Minibinder design against a DUF6795 domain-containing protein

The target is a DUF6795 domain-containing protein from Pseudomonadota, and the sequence used may represent one domain of it. Its binding site lies mostly on β-strands and adjoining loops.

Target sequence: MYRRLSQLALILVTLCIQGNAMAFSKTYYLFSEVKGTVFLNGKPVQGAEVEQEYNWHWKKEKKSSTTTTDEQGRFSFPTITGKSISAGLLPHEPVIVQYLRIRHEGKEYQGWFHAKHNYEDLGELKGRPIRLKCELTDEPGPHPDIESYGICTAAE

Starting binder, 68 residues: MKQENIEYTDPETGDVVELWIKQDGDKATATILADLSFAGFIVTAEGTLPEAVAKVIELYREKRREAQ

In silico complex, binder last:
């Protein structure tokens, strides 16, 4: 009796730990992989600074990083993931606001502004990868096809 | 065509949002980019400049209320 009650308590604690561990193991995709190319009057721009920023509302977490474009005007950012105990345990609406900003010759351009309402990989564009063409002479505007605002458009 | 972006503070809500205006002759497009502590969204409206701005502010306020 005493040993069986002790084993039941261990099993119950183990199940609780297993359930919490599964919630803690969930991957939260905050900003899917980005690949893009920067142009000025149709010519690739080397050495433009591209800043990626996200604001994860649930955790009140803002982070940014920068890269520079290569000789063909290309830039990339790897997938960003996060972890959260409370996001796995408490119901909430996912909100990650995402920015890409381009800087070249002392001028700043709004490349991408997107409000992500899910935690899924490639969930920004319903499974379509984020592949961008950013022409610095273009006017920023809404792009419903990629649910974004800025100068960057979907690459062909 | 003329384009501006400003940091707009809404007098009713106290929010600070980005307001982007694109004007081509008598036609304007106004877009609010909202990154609030409780909500994130984009709203856009078109019309004359006064109409587009008034509409986009009202859309932003509606969307803000829905997120609360």
């Amino acid at each position: 009796m005493y040993r069986r009650l002790s084993q039941l308590a261990l099993i119950l604690v183990t199940l609780c730990i297993q359930g919490n561990a599964m919630a803690f193991s969930k991957t939260y995709y905050l900003f899917s992989e980005v690949k893009g190319t920067v142009f000025l009057n149709g010519k690739p721009v080397q050495g433009a600074e591209v800043e990626q920023e996200y604001n994860w509302h649930w955790k009140k977490e803002k982070k940014s990083s920068t890269t520079t474009t290569d000789e063909q005007g290309r830039f990339s950012f790897p997938t960003i993931t996060g972890k959260s105990i409370s996001a796995g345990l408490l119901p909430h609406e996912p909100v990650i606001v995402q920015y890409l900003r381009i800087r070249h010759e002392g001028k700043e351009y709004q490349g991408w502004f997107h409000a992500k309402h899910n935690y899924e990989d490639l969930g920004e564009l319903k499974g379509r990868p984020i592949r961008l063409k950013c022409e610095l002479t273009d006017e920023p505007g809404p792009h419903p096809d990629i649910e974004s605002y800025g100068i960057c458009t979907a690459a062909e | 065509m003329k384009q501006e972006n400003i940091e707009y503070t809404d007098p009713e809500t106290g929010d600070v949002v980005e307001l982007w205006i694109k004007q081509d002759g008598d036609k304007a497009t106004a877009t609010i980019l909202a990154d609030l502590s409780f909500a994130g969204f984009i709203v856009t409206a078109e019309g004359t400049l006064p109409e587009a701005v008034a509409k986009v502010i009202e859309l932003y306020r509606e969307k803000r209320r829905e997120a609360q």

In the starting design, binder Trp20, Thr31, Leu33 and Ile42 lay against a patch formed by target Gln110, Phe113, Pro140, Ser148 and Tyr149. Binder Asp35 hydrogen-bonded to target Asn55, His57 and Tyr99, while the backbones of binder Leu36 and Gly40 bonded to target His57 and His117, respectively. All structures and effects on binding described here were computed, not measured. Each mutant was made from, and compared with, the best design so far, called the template.

Phe41→Met, in the binder's fourth strand, was expected to reduce affinity. The phenylalanine had only grazed target Phe113 and Ala115, yet the mutant could not be placed reliably on the target. Such light contact explains little, though the rigid ring may have supported the strand better than a flexible methionine.

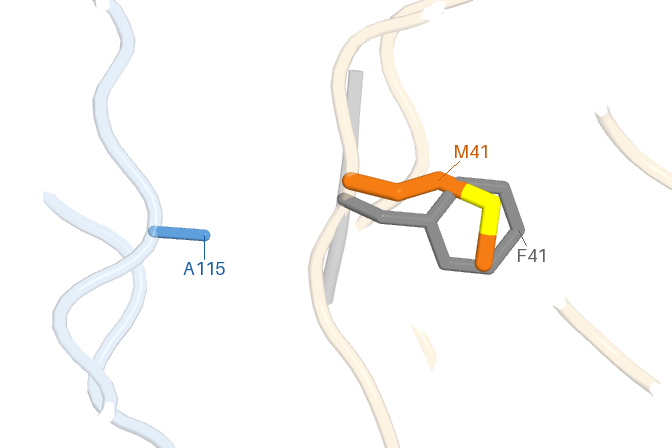
Phe41→Met near target Ala115, with the old side chain in gray, the new one in orange and target residues in blue. These views use one predicted model apiece and draw its polar contacts as dashes; the description keeps to bonds found in a majority of the models.

With Thr31→Trp in the third strand, predicted affinity decreased. The small threonine had rested against target Tyr149, and the mutant had no dependable binding mode. An indole ring was probably too bulky for this space.

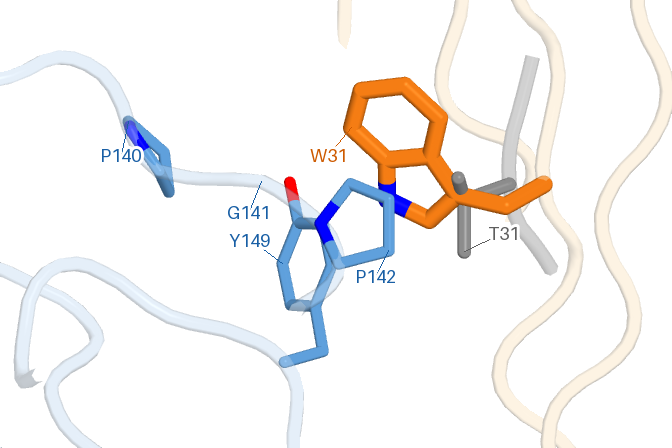
Thr31→Trp with target Pro140, Gly141, Pro142 and Tyr149.

Met1→Leu, at the binder's N-terminus, left predicted affinity about the same. Methionine had brushed target Glu139, whereas leucine made no lasting contact. Binder Gln3 gained a hydrogen bond to Glu139 and binder Asp35 lost its packing against target Phe113, changes that may have offset each other.

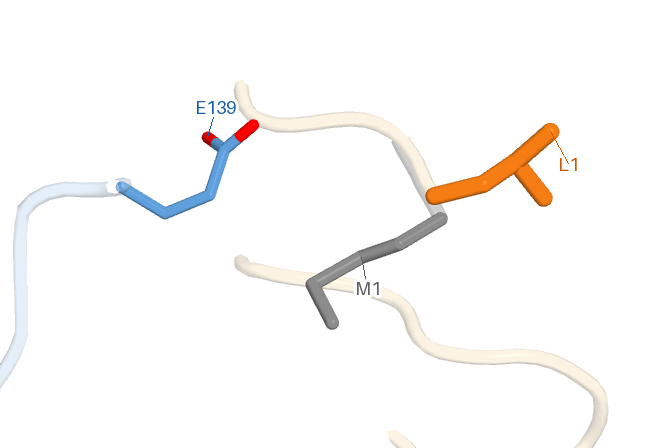
Met1→Leu beside target Glu139.

Phe38→Tyr made no appreciable difference to predicted affinity. This loop residue had lightly touched target His57, and tyrosine skimmed both His57 and Val95. The added hydroxyl apparently found no useful partner.

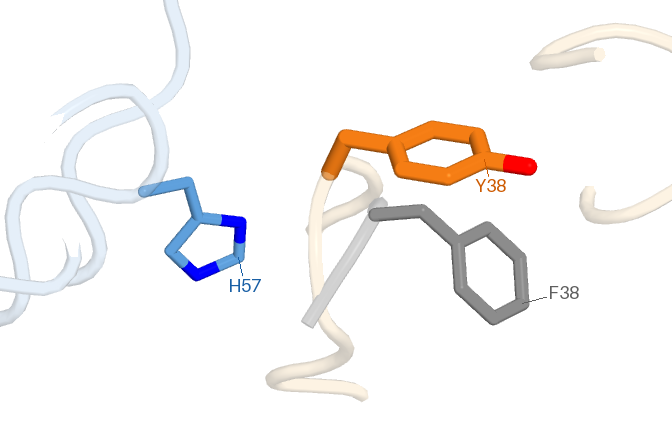
Phe38→Tyr beside target His57.

For Lys22→Met in the second strand, predicted affinity was essentially unchanged. The lysine's faint contacts with target Glu139 and Pro140 disappeared, and the binder docked differently, which makes the side chain's own contribution hard to judge. The template remained the starting design.

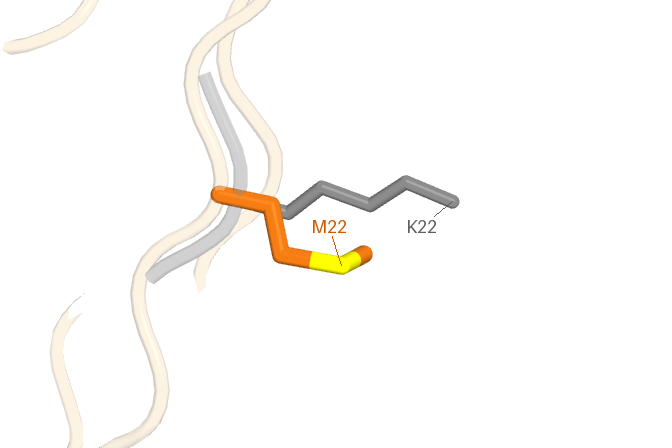
Lys22→Met, with the old binder superimposed on the new binding arrangement and no target residue close enough to show.

Leu33→Tyr, in the third strand, lowered predicted affinity. Leucine had nestled against target Phe113 and Tyr149, and no convincing complex was modelled with tyrosine. The larger ring and its polar tip may have fitted poorly against these aromatic residues.

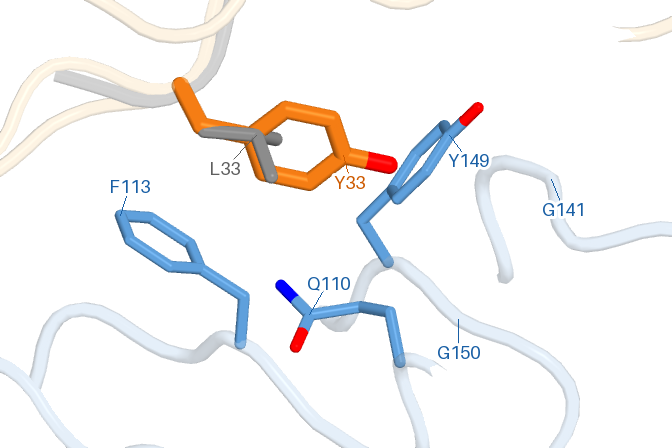
Leu33→Tyr, superimposed on the template's binding arrangement, with target Gln110, Phe113, Gly141, Tyr149 and Gly150.

Glu18→Ala, in the second strand, was expected to reduce affinity. Glutamate had made only marginal contact with target Tyr99 and Gln110, but the mutant's placement became uncertain. Those contacts do not explain the loss, although a longer polar side chain may suit these polar neighbors.

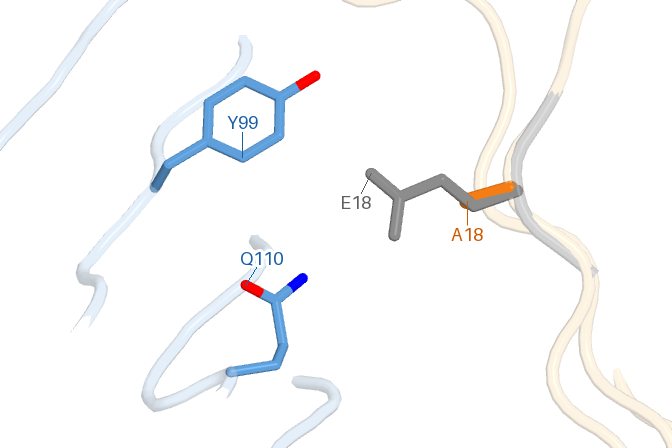
Glu18→Ala, superimposed on the template's binding arrangement, with target Tyr99 and Gln110.

Predicted affinity decreased with Glu18→Arg. Here too, the light contacts with target Tyr99 and Gln110 gave way to an unreliable complex. Length and polarity alone were evidently insufficient, and arginine may have been too large or unfavorably charged.

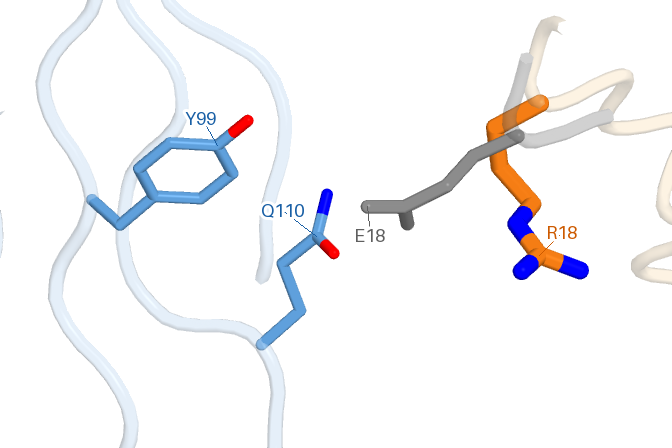
Glu18→Arg with target Tyr99 and Gln110.

Leu33→Ile led to a decrease in predicted affinity. The packing against target Phe113 and Tyr149 could no longer be modelled with confidence. Isoleucine matches leucine in size and hydrophobicity but branches closer to the backbone, so this result and the tyrosine mutant suggest a need for leucine's particular shape.

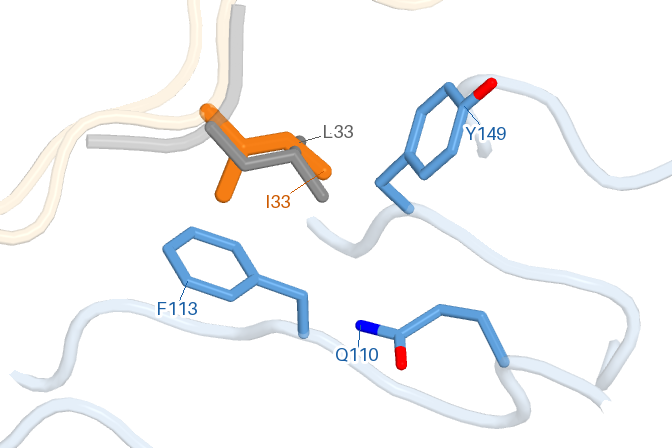
Leu33→Ile with target Gln110, Phe113 and Tyr149.

Gln3→Asn, in the first strand, was expected to enhance affinity. Glutamine had simply lain against target Glu139 and Pro140. Asparagine kept the packing on Pro140 and hydrogen-bonded to Glu139 and the Pro140 backbone. The shorter side chain plausibly held its amide at a better distance from this target loop. This mutant became the template.

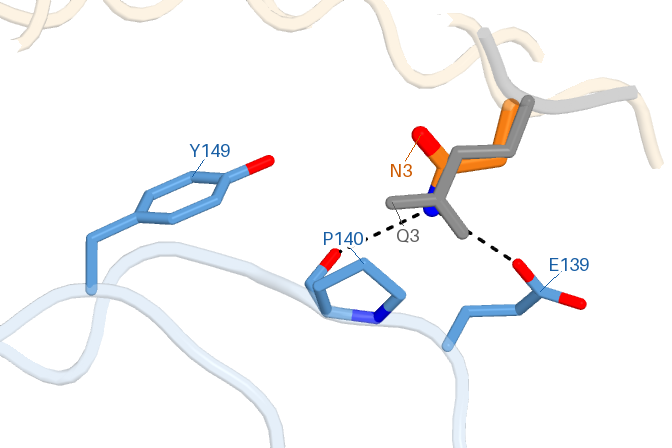
Gln3→Asn with target Glu139, Pro140 and Tyr149.

With Thr31→Ile/Ile42→Val, predicted affinity decreased sharply. Binder Thr31 had contacted target Tyr149, and Ile42 in the fourth strand had covered target Phe113 and Ser148; the mutant found no credible fit. The first substitution replaced a hydroxyl with extra hydrocarbon and the second shortened a hydrophobic side chain. Either or both could have disturbed the packing.

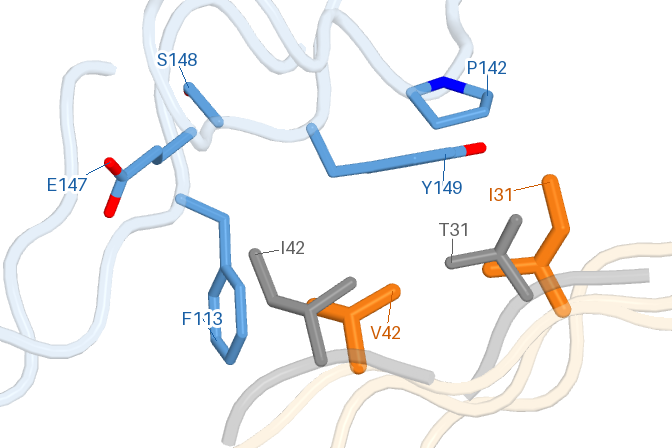
Thr31→Ile/Ile42→Val with target Phe113, Pro142, Glu147, Ser148 and Tyr149.

Leu33→Thr/Ala34→Met was expected to reduce affinity. In the template, Leu33 met target Phe113 and Tyr149, while Ala34 just reached target Val97 and Phe113. The mutant's position on the target was unresolved. Losing leucine's shape would fit the earlier results at position 33, but the bulkier methionine could also have been responsible.

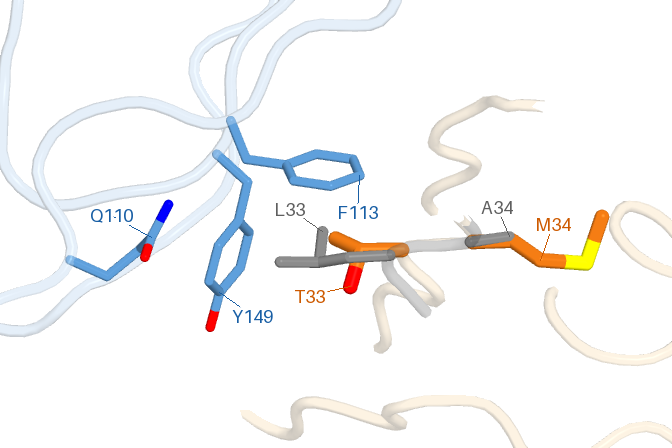
Leu33→Thr/Ala34→Met with target Gln110, Phe113 and Tyr149.

Lys22→Val brought predicted affinity down. Valine retained the lysine's slight contacts with target Glu139 and Pro140 and also grazed Tyr149, so the contacts offer no clear explanation. Since methionine had been tolerated, albeit with different docking, a long flexible side chain may matter more here than positive charge.

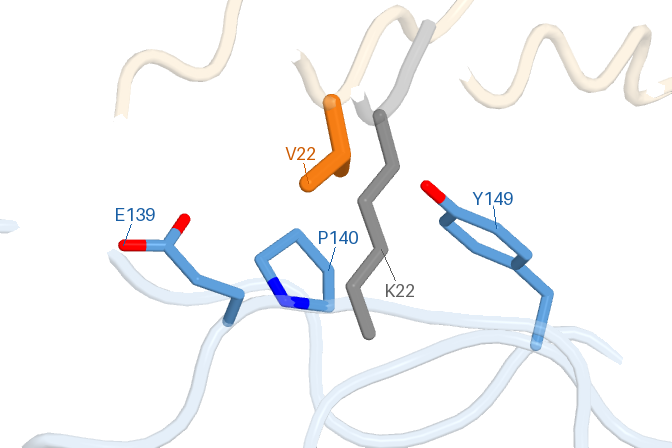
Lys22→Val with target Glu139, Pro140 and Tyr149.

With Glu4→Leu in the first strand, predicted affinity increased greatly. Neither side chain made sustained contact with the target, although binder Thr44 now packed against target Pro142. That contact seems too modest to explain the gain. Leucine may have acted indirectly, by steadying the binder's sheet or removing an unfavorable charge. The template now carried Asn3 and Leu4.

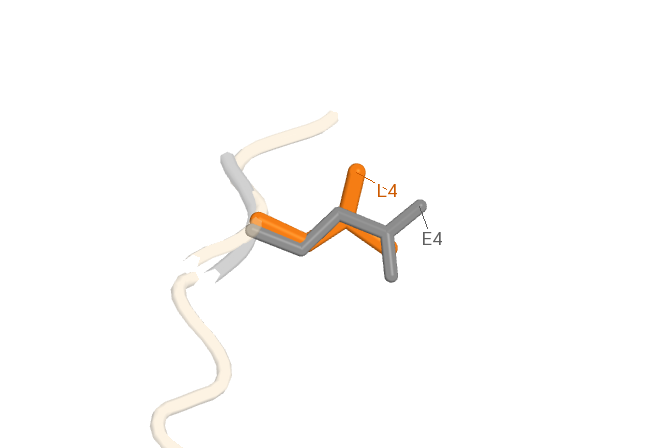
Glu4→Leu, with no target residue close enough to show.

Phe38→Tyr, made on this template, left predicted affinity much as it was. Phenylalanine had brushed target His57, and tyrosine had no persistent partner. As before, the hydroxyl appeared to add nothing, and the substitution was not kept.

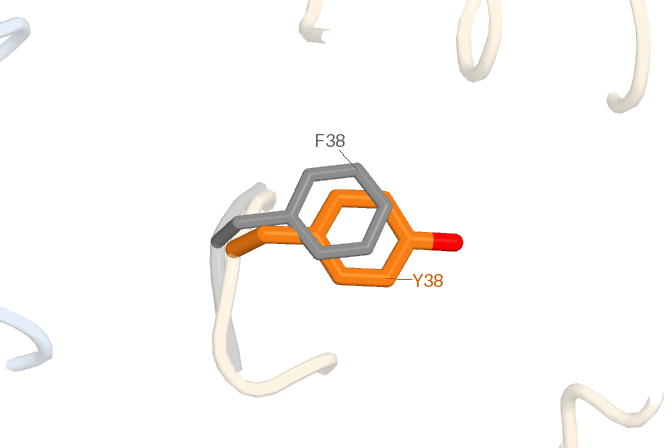
Phe38→Tyr, with no target residue near enough to be drawn.

Asn3→Thr/Glu18→Gln was expected to enhance affinity. In this template, Asn3 hydrogen-bonded to target Glu139; threonine kept that bond and also packed against Pro140. Glu18 had only skimmed target Tyr99, whereas glutamine also lightly reached Gln110 and Phe113. Threonine suits a strand and offers both a hydroxyl and a methyl group, while glutamine preserves glutamate's size without its charge. Both were carried forward, and their contributions could not be separated.

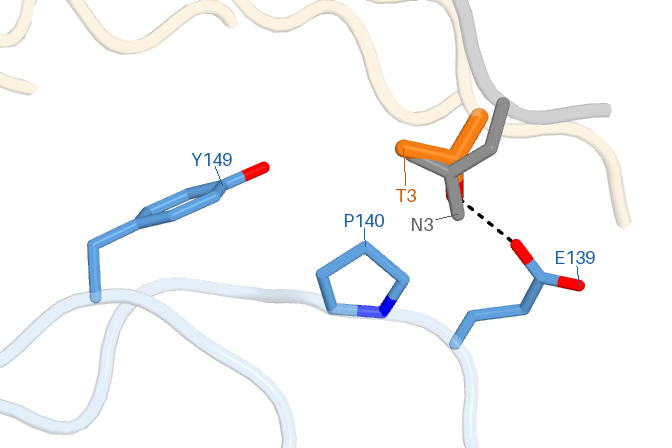
Asn3→Thr with target Glu139, Pro140 and Tyr149.

This last mutant was the best design overall. It differed from the start by Gln3→Thr/Glu4→Leu/Glu18→Gln, and had a confidently modelled interface and much higher predicted affinity.

Final binder: MKTLNIEYTDPETGDVVQLWIKQDGDKATATILADLSFAGFIVTAEGTLPEAVAKVIELYREKRREAQ

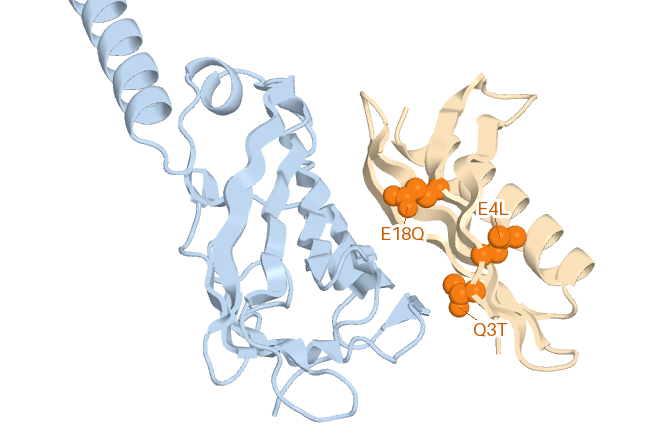
The final complex, with the target in pale blue, the binder in pale orange and side chains that differ from the start as orange spheres.

For this target, the predictions favor a closely fitted, largely hydrophobic surface over target Phe113, Pro140 and Tyr149, flanked by hydrogen bonds. On the binder, that means leucine at 33, a small residue such as threonine at 31 and isoleucine at 42, although position 42 was changed only in a pair. Binder Trp20 against target Gln110, Pro140 and Tyr149, Asp35 bonding to target Asn55, His57 and Tyr99, and the backbone bonds from Leu36 and Gly40 to the target histidines all remained in the final model, but these residues were never substituted.

Around that core, the predictions favor a short hydrogen-bonding side chain at binder position 3, threonine or asparagine, facing target Glu139 and Pro140. They also favor leucine at 4, glutamine or glutamate at 18, a long side chain at 22 and phenylalanine at 41, even though these touched the target little or not at all. They argue against tryptophan at 31, tyrosine or isoleucine at 33, alanine or arginine at 18, valine at 22 and methionine at 41, and against the pairs Thr31→Ile/Ile42→Val and Leu33→Thr/Ala34→Met.